# Side-chain recognition between an antibody Fv and the tazA carrier domain

The target is the carrier domain of the non-reducing polyketide synthase tazA from Aspergillus terreus.

Target sequence: SKVPGIVVEVLAELSGVEPDAIKMSTKLADIGIDSLVGMEMVHDLESKCECSLDMDEMAEVVTVNDVVQCVHKTL

Starting Fv, with VH and VL each numbered sequentially: VH: EVQLVQSGAEVKKPGESLKISCKGSGYTFTDYFIGWVRQMPGKGLEWMGIIYPAYSLTRYSPSFQGQVTISADKSISTAYLQWSSLKASDTAMYYCARILRRGGYAGVLLYWGQGTLVTVSS VL: QSVLTQPPSVSGAPGQRVTISCTGSSSNNLGKLYVHWYQQLPGTAPKLLIYGNDKRPSGVPDRFSGSKSGTSASLAITGLQSEDEADYYCQSWDLSINASVFGGGTKLTVL

Predicted starting complex, target first:
């Protein structure tokens, strides 16, 4: 699956943290993804993955893996 | 062509209010963050904060939180930097800049305005 | 607050190679963070030279290059020209304050 790679790429660009430093267990808050940046994360993921994310689910994500799982559900 | 055109130089006295502007053109204004950078005379660059105009969402450097207000009017593609009460230490050149891409590399400033010189003196 | 450290000045002769370093702190561990570089010619707005450690935007000559090793980033300028005389700034995110920061700047003099 290409989804984990796409998620990490999006998060790296939004956070300024290099992809190699972002793990599936990384908490979004620990790399500066707050509600402001989170709105951009959703938009970028929907564009790159050509999907429509569930905003109620996205409001509950904590880790990178949580984001990956939300994207997978739409595919 | 992407352009950011800033309002003209200002000469003010301490205690006065001021709102300077940055008008974007050549792109969809609401799709990109606008950042503000201060450069005091003879000094380096200081990142002040950013705004996402679509939702008027802001993030400030701690040094500037509560010292300035960043805002935008998306109907005229314009971002603003505003002081309620200027101090002499606010004398500086102020730049606006658009981020490299929408939501891309945090704080990366690709297109810069020409700068607005603000002079605050008794 | 954490600061990115740059030498205050560097110099070189026309045609030579110079490098400008940028070293982070514990809150700006550059081994984990992208580093960006800006050029500011006298009397002008800054211009993006390098982003994402080593990428050049359109219009920046390939004699400007960026690299990173350990916790230190470097801007290299080869084939030095008099027009390169400017101030150069590194920039990175600072996770401890959740904001971007610039280095103190390096004045490049072409001898």
């Amino acid at each position: 699956s290409k989804v984990p790679g796409i998620v990490v790429e999006v998060l790296a660009e939004l956070s300024g943290v290099e992809p190699d430093a972002i793990k599936m267990s990384t908490k979004l808050a620990d790399i500066g993804i707050d509600s402001l940046v989170g709105m951009e994360m959703v938009h970028d993921l929907e564009s790159k993955c050509e999907c429509s994310l569930d905003m109620d689910e996205m409001a509950e994500v904590v880790t990178v893996n949580d984001v990956v799982q939300c994207v997978h559900k739409t595919l | 062509e992407v352009q950011l055109v800033q309002s003209g130089a200002e000469v003010k006295k301490p205690g006065e209010s001021l709102k300077i502007s940055c008008k974007g053109s050549g792109y969809t204004f609401t799709d990109y963050f606008i950042g503000w950078v201060r450069q005091m005379p003879g000094k380096g660059l200081e990142w002040m904060g950013i705004i996402y105009p679509a939702y008027s969402l802001t993030r400030y450097s701690p040094s500037f939180q509560g010292q300035v207000t960043i805002s935008a009017d998306k109907s005229i593609s314009t971002a603003y930097l505003q002081w309620s009460s200027l101090k002499a230490s606010d004398t500086a050149m102020y730049y606006c800049a658009r981020i490299l891409r929408r939501g891309g590399y945090a704080g990366v400033l690709l297109y810069w305005g020409q700068g607005t010189l603000v002079t605050v003196s008794s | 607050q954490s600061v990115l450290t740059q030498p205050p000045s560097v110099s070189g002769a026309p045609g030579q190679r110079v490098t400008i370093s940028c070293t982070g702190s514990s809150s700006n561990n550059l081994g984990k963070l992208y580093v960006h570089w800006y050029q500011q010619l006298p009397g002008t707005a800054p211009k993006l030279l390098i982003y994402g450690n080593d990428k050049r935007p359109s219009g920046v000559p390939d004699r400007f290059s960026g690299s990173k090793s350990g916790t230190s980033a470097s801007l290299a300028i080869t084939g030095l020209q008099s027009e390169d005389e400017a101030d150069y700034y590194c920039q990175s995110w600072d996770l401890s304050i959740n904001a971007s920061v610039f280095g103190g700047g390096t004045k490049l003099t072409v001898l």

All structures and binding outcomes described here are computed, and none has been measured.

## 1. VH R102S/G103D

The first candidate, VH R102S/G103D, is predicted to be deleterious. In the starting Fv, R102 of CDR-H3 lies against target H43 and hydrogen-bonds to it, while VH G103 sits just within reach of target E13, L14 and E40.

The candidate cannot be placed reliably on the target, so its contacts are unknown. A plausible cause is electrostatic: the loop loses a positive charge and gains a negative one near target glutamates. The starting Fv remains the parent sequence.

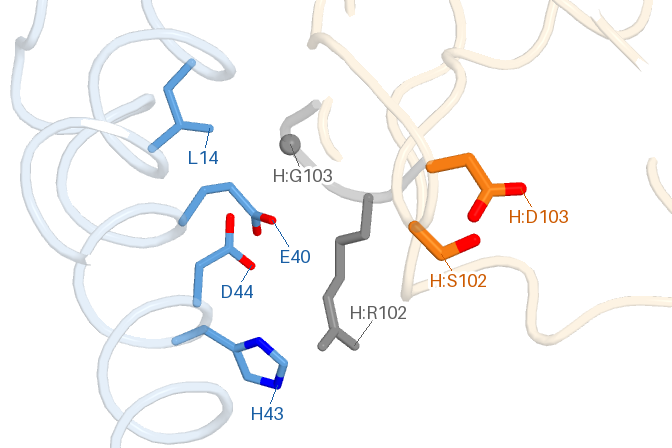
VH R102S/G103D overlaid on the parent pose near target L14, E40, H43 and D44, with old side chains in gray, new ones in orange and target residues in blue. Here and below, any dashes link polar atoms that lie close in one sampled model; a bond that most other predictions lack is treated as absent in the text.

## 2. VH Y55I and VL Y34M

With VH Y55I and VL Y34M, predicted binding is essentially unchanged. Isoleucine at VH 55 in CDR-H2 rests on target M39, as tyrosine does. In CDR-L1, methionine keeps the contacts with target A12 and G16 and the main-chain hydrogen bond to G16, but gives up those with V17 and E18.

Elsewhere, VH L57 leaves target M39, and VH A106 loses its backbone bond to target E13. Sizeable nonpolar side chains appear able to stand in for both rings, but they bring no advantage and are not kept.

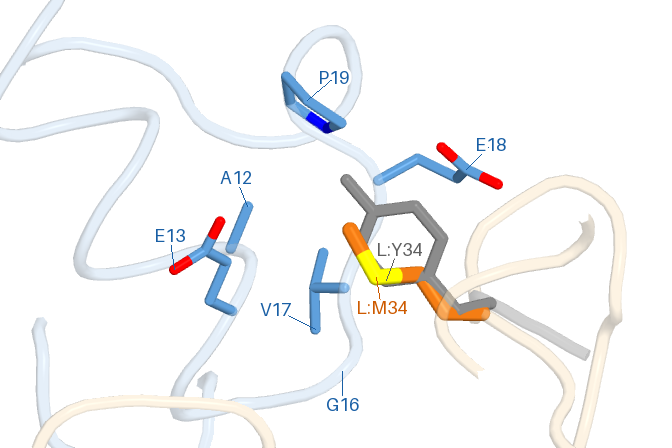
VL Y34M beside target A12, E13 and G16 to P19.

## 3. VH R59M/G104D and VL Y34S

Predicted binding is sharply reduced by VH R59M/G104D with VL Y34S. In the parent sequence, R59 of CDR-H2 forms a salt bridge with target D34 and a hydrogen bond to the backbone of target G32. VH G104 grazes target E13 and L14, and VL Y34 covers target A12 and the G16 to E18 loop.

No dependable pose emerges, but each swap is chemically suspect. Methionine cannot make the polar bonds of arginine, aspartate may repel target E13, and serine offers little surface in place of the ring. None is carried forward.

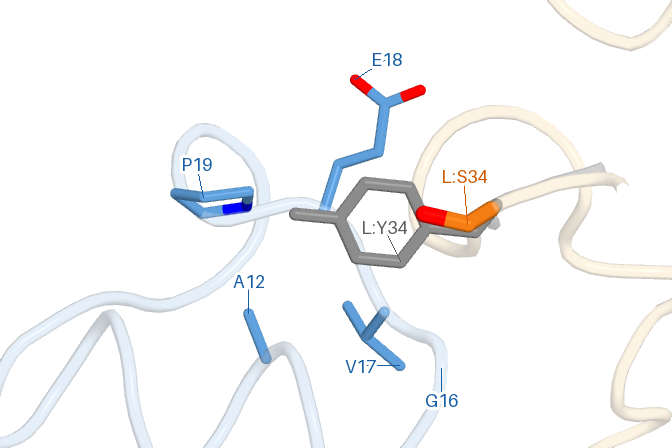
VL Y34S superimposed on the parent pose, with target A12 and G16 to P19.

## 4. VL L33R/Y34S

The adjacent swaps VL L33R/Y34S are predicted to be deleterious. Both original CDR-L1 residues lie against target V17, and the tyrosine extends over the surrounding loop. The candidate's binding geometry is uncertain, but a charged side chain and a small polar one would probably cover a valine less well than leucine and tyrosine do. The parent sequence stands.

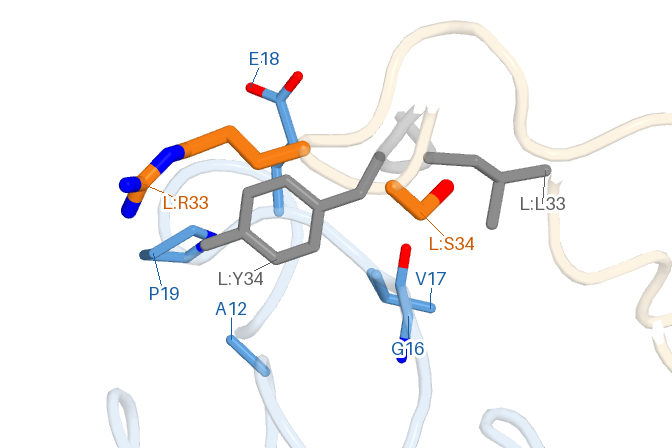
VL L33R/Y34S placed on the parent pose next to target A12 and G16 to P19.

## 5. VL K32G/L33T/L95F

For VL K32G/L33T/L95F, predicted binding is reduced. In the parent sequence, VL K32 touches target A21 and shares a main-chain hydrogen bond with target E18. VL L33 meets target V17, and L95 of CDR-L3 contacts both V17 and I31 on the target.

Glycine may loosen CDR-L1, threonine supplies less nonpolar surface, and phenylalanine may crowd the site of the leucine. Without a trustworthy model of the complex, these possibilities cannot be separated. The candidate is set aside.

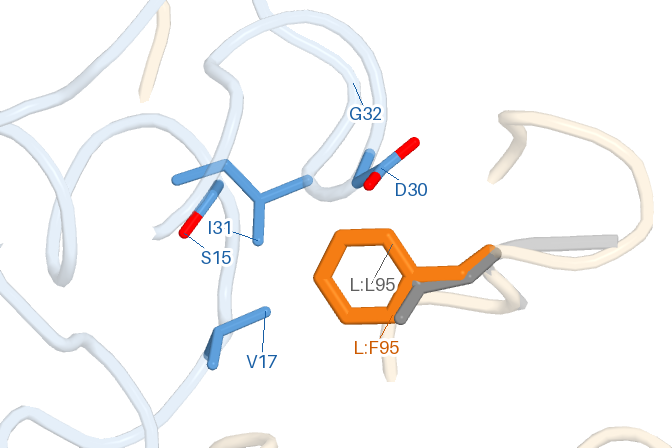
VL L95F overlaid on the parent pose among target S15, V17, D30, I31 and G32.

## 6. VL W93N

The single swap VL W93N is predicted to be beneficial. Despite its size, the CDR-L3 tryptophan makes only glancing contact with target S15, whereas asparagine hydrogen-bonds to the backbone of that residue.

The gain belongs to this swap, although it could come from the new bond, from removal of a bulky and poorly used ring, or from both. This candidate becomes the parent sequence.

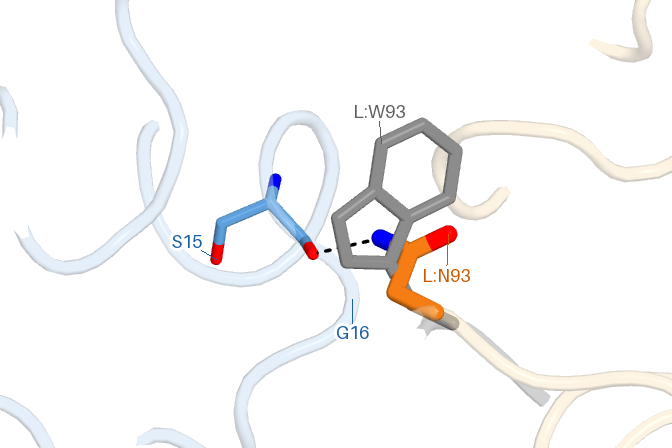
VL W93N with target S15 and G16.

## 7. VH Y105S/G107Q

Predicted binding is improved by VH Y105S/G107Q in CDR-H3. In the current parent sequence, VH Y105 only skims target E13. Serine forms a main-chain hydrogen bond with that glutamate, while the corresponding bond from VH A106 disappears. Neither glycine nor glutamine at VH 107 holds a steady target contact here.

Nearby, VH R102 gains contact with target H43, and the backbone of VH G103 bonds to target E40. This pattern suggests that the loop settles differently, though neither swap can be credited alone. Both enter the parent sequence.

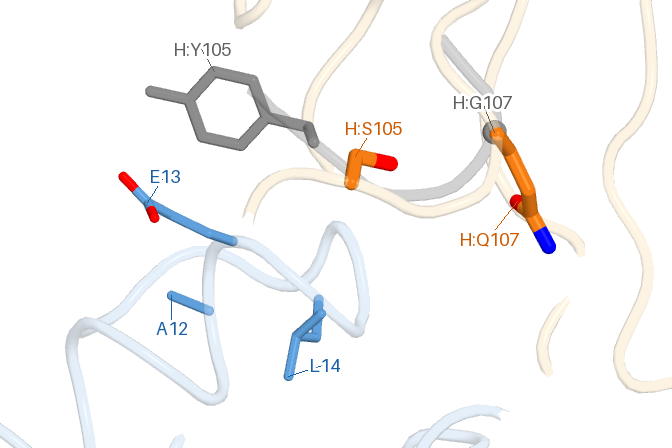
VH Y105S/G107Q alongside target A12, E13 and L14.

## 8. VH Y55E/R102Y and VL Y34Q

Together, VH Y55E/R102Y and VL Y34Q are predicted to be strongly deleterious. Glutamate at VH 55 abandons target M39. VH R102, which by now forms a salt bridge with target E40 and lies against H43, gives way to a tyrosine that hardly reaches the histidine. Glutamine at VL 34 holds on to target G16 but loses A12, V17 and E18.

VH R101 gains a salt bridge with target D44, but VH Y52 and S105 lose their hydrogen bonds and VL L95 leaves target V17. The combined loss of nonpolar cover and polar pairing probably explains the size of the effect. The parent sequence is retained.

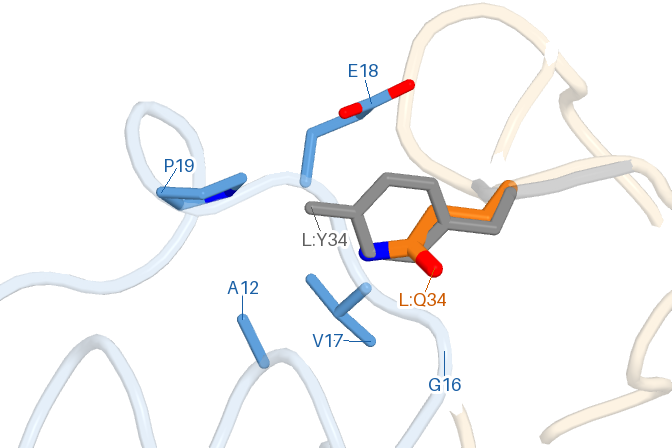
VL Y34Q facing target A12 and G16 to P19.

## 9. VH F33N/R102S and VL L33V

The candidate carrying VH F33N/R102S and VL L33V is predicted to be neutral. Valine preserves the contact of VL 33 with target V17, as befits a conservative nonpolar swap. Asparagine at VH 33 in CDR-H1 loses target L36, and serine at VH 102 loses target E40 and H43.

VH I50 and Y52 also withdraw from target L36, and Y52 trades its hydrogen bond with target E40 for simple contact. VL Y34 gains target P19. The contacts do not explain why these losses cost so little, but VH F33 and R102 appear replaceable in this combination. The swaps are not adopted.

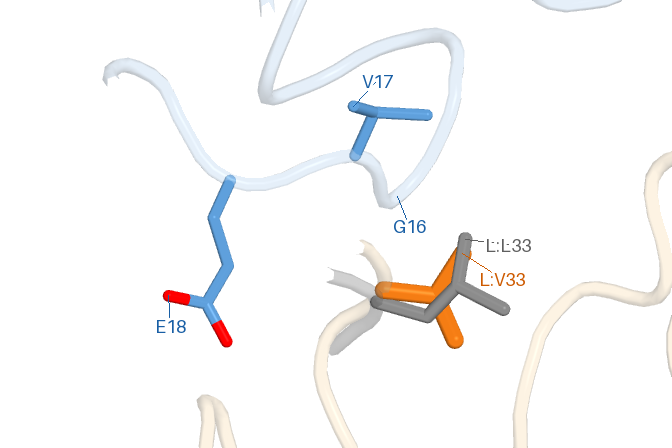
VL L33V next to target G16, V17 and E18.

## 10. VH G103H and VL Y34L

With VH G103H and VL Y34L, predicted binding is reduced. Histidine keeps the backbone hydrogen bond to target E40 and adds contact with target D44, but neighbouring VH R102 loses both its salt bridge and its hold on target H43. Leucine at VL 34 retains target G16 and E18, including the main-chain bond, while releasing A12 and V17.

A disturbed CDR-H3, thinner coverage by CDR-L1, or both may be responsible. The parent sequence stays as it is.

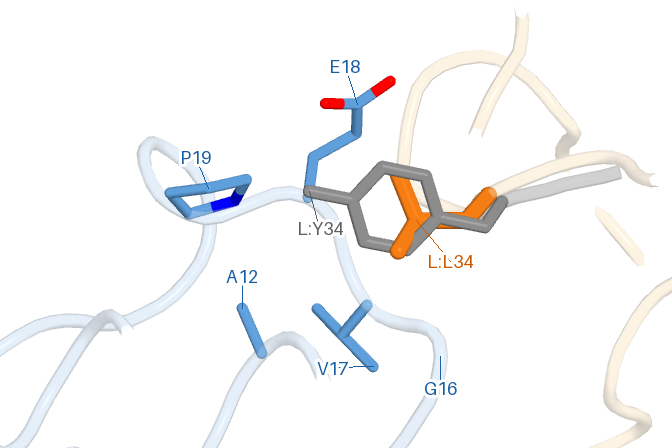
VL Y34L beside target A12 and G16 to P19.

## 11. VH F33L/R102L and VL L33D

Combining VH F33L/R102L with VL L33D greatly reduces predicted binding. In the parent sequence, these positions meet target L36, the E40 and H43 pair, and V17, respectively. The candidate has no well-defined placement from which to read new contacts.

Candidate 9 alters the same positions without penalty, so the identity of the replacements evidently matters. Aspartate is the likeliest culprit, since it would put a negative charge against target V17 and near E18, but it is not tested alone. All three swaps are dropped.

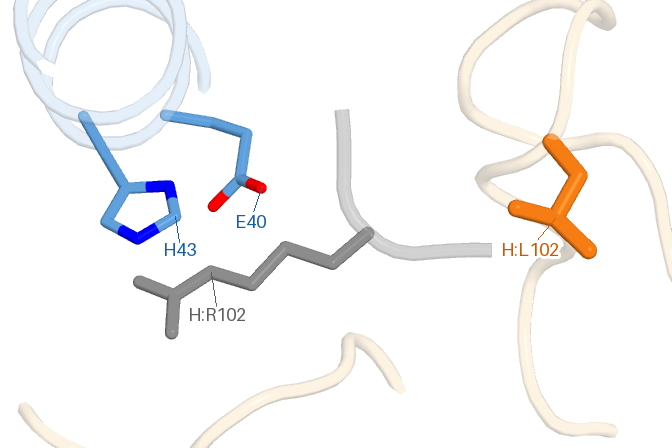
VH R102L superimposed on the parent pose, with target E40 and H43.

## 12. VH Y52F/G103K

The pair VH Y52F/G103K is predicted to be deleterious. Y52 of CDR-H2 rests on target L36 and M39 and hydrogen-bonds to E40, whereas phenylalanine makes only faint contact with L36 and E40. Lysine at VH 103 loses the backbone bond to target E40 and merely brushes target E13, whose salt bridge with VH R101 breaks.

Added positive charge is therefore no guarantee of a gain on an acidic surface. The lysine may distort CDR-H3, although its effect cannot be separated from that of the missing hydroxyl. Neither swap is kept.

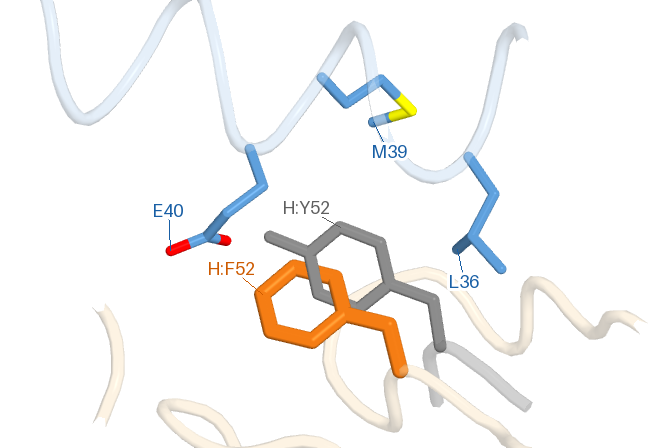
VH Y52F with target L36, M39 and E40.

## 13. VH R59Q

On its own, VH R59Q reduces predicted binding. Glutamine still hydrogen-bonds to target D34 and picks up contact with L36, but the salt bridge and the bond to the target G32 backbone are gone. VH I50 also loses contact with target L36.

Because the swap is isolated, it gives direct evidence that this position matters. The site seems to need the charge and reach of arginine, which remains in the parent sequence.

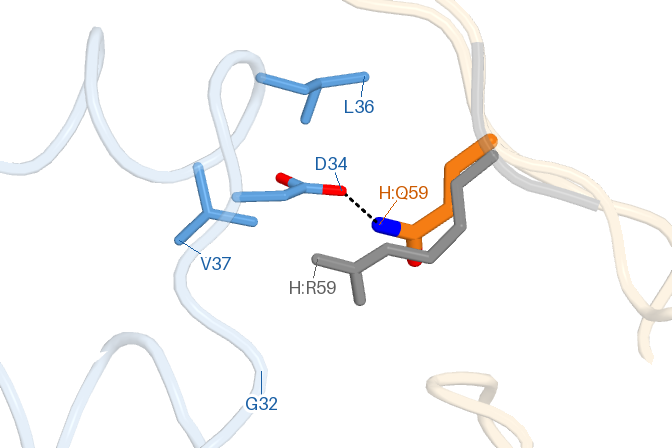
VH R59Q among target G32, D34, L36 and V37.

## 14. VH F33Y/L57D and VL L33T

Predicted binding is severely reduced for VH F33Y/L57D with VL L33T. Tyrosine at VH 33 exchanges contact with target L36 for contact and a hydrogen bond with E40, while VH Y52 loses its own bond to that glutamate. Aspartate at VH 57 stays against target L36 but leaves M39, and threonine at VL 33 scarcely reaches target V17. VH I50 also loses target L36, and VH R59 its bond to target G32.

A carboxylate against leucine is costly to desolvate, and this may combine with the weaker nonpolar contacts to outweigh the new bond. The candidate is not carried forward.

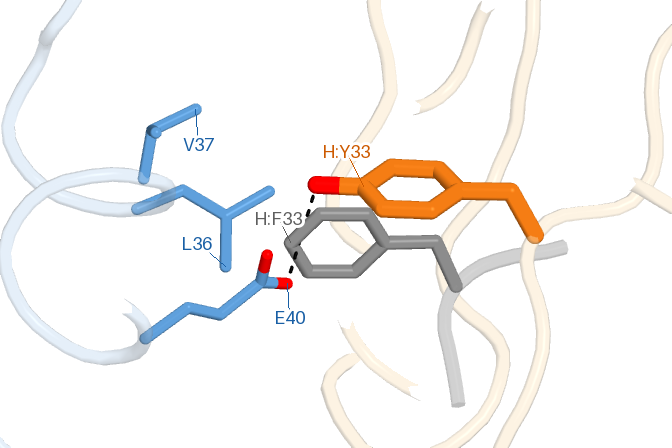
VH F33Y near target L36, V37 and E40.

## 15. VH Y52N and VL K32V/N93M

The combination of VH Y52N and VL K32V/N93M is predicted to be beneficial. Valine at VL 32 keeps the main-chain bond to target E18 and the contact with A21, neither of which needs a charge. Asparagine at VH 52 only grazes target L36 and E40, and methionine at VL 93 gives up the hydrogen bond to target S15. VH G103 loses its bond to target E40 as well.

The gains lie elsewhere: VH Q107 now bonds to the backbone of target S15, VH F33 meets target E40, and VL N98 meets target G32. The interface appears to readjust as a whole, and no single swap can take the credit. All three are kept.

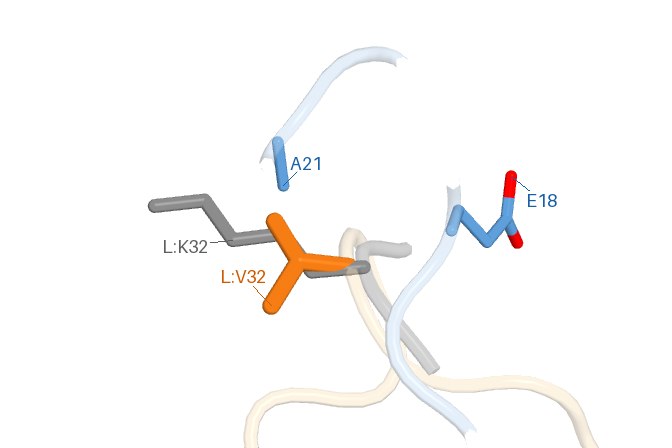
VL K32V beside target E18 and A21.

## The resulting Fv and what the target favors

Candidate 15 is the best of the series, with predicted binding greatly improved over the start and a confidently modelled interface. Its net swaps are VH Y52N/Y105S/G107Q and VL K32V/W93M.

Final Fv: VH: EVQLVQSGAEVKKPGESLKISCKGSGYTFTDYFIGWVRQMPGKGLEWMGIINPAYSLTRYSPSFQGQVTISADKSISTAYLQWSSLKASDTAMYYCARILRRGGSAQVLLYWGQGTLVTVSS VL: QSVLTQPPSVSGAPGQRVTISCTGSSSNNLGVLYVHWYQQLPGTAPKLLIYGNDKRPSGVPDRFSGSKSGTSASLAITGLQSEDEADYYCQSMDLSINASVFGGGTKLTVL

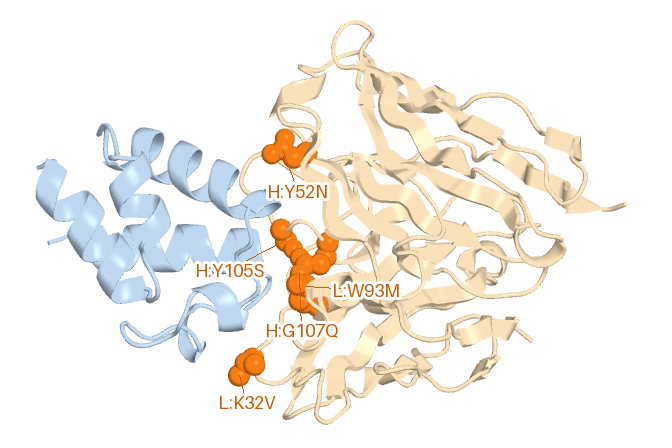
The final complex, with the target in pale blue, the Fv in pale orange and side chains that differ from the start as orange spheres.

The predictions favor nonpolar cover over two target patches. VH F33, I50, Y55 and L57 cover the helical face bearing L36, V37 and M39, while VL L33, Y34 and L95 surround target V17. Valine appears acceptable at VL 33, methionine at VL 34 and isoleucine at VH 55.

Around these patches, the models pair basic side chains with target carboxylates: VH R59 with D34, VH R101 with E13, VH R102 with E40, and framework residue VL K68 with E18, which also accepts a hydrogen bond from VL N53. Arginine at VH 59 has the clearest support, whereas VH R102 can be replaced in at least one setting. Main-chain bonds from VH 105, VL 32 and VL 34 secure the target stretch from E13 to E18. The predictions also prefer a side chain smaller than tryptophan at VL 93, and serine at VH 105 together with glutamine at VH 107.

They disfavor new acidic residues at the interface, replacement of the glycines at VH 103 and 104, and polar substitutes at VL 33 and 34. Every candidate with such a swap has reduced predicted binding, although each carries other swaps too, so these cautions rest on recurring patterns and not on isolated tests.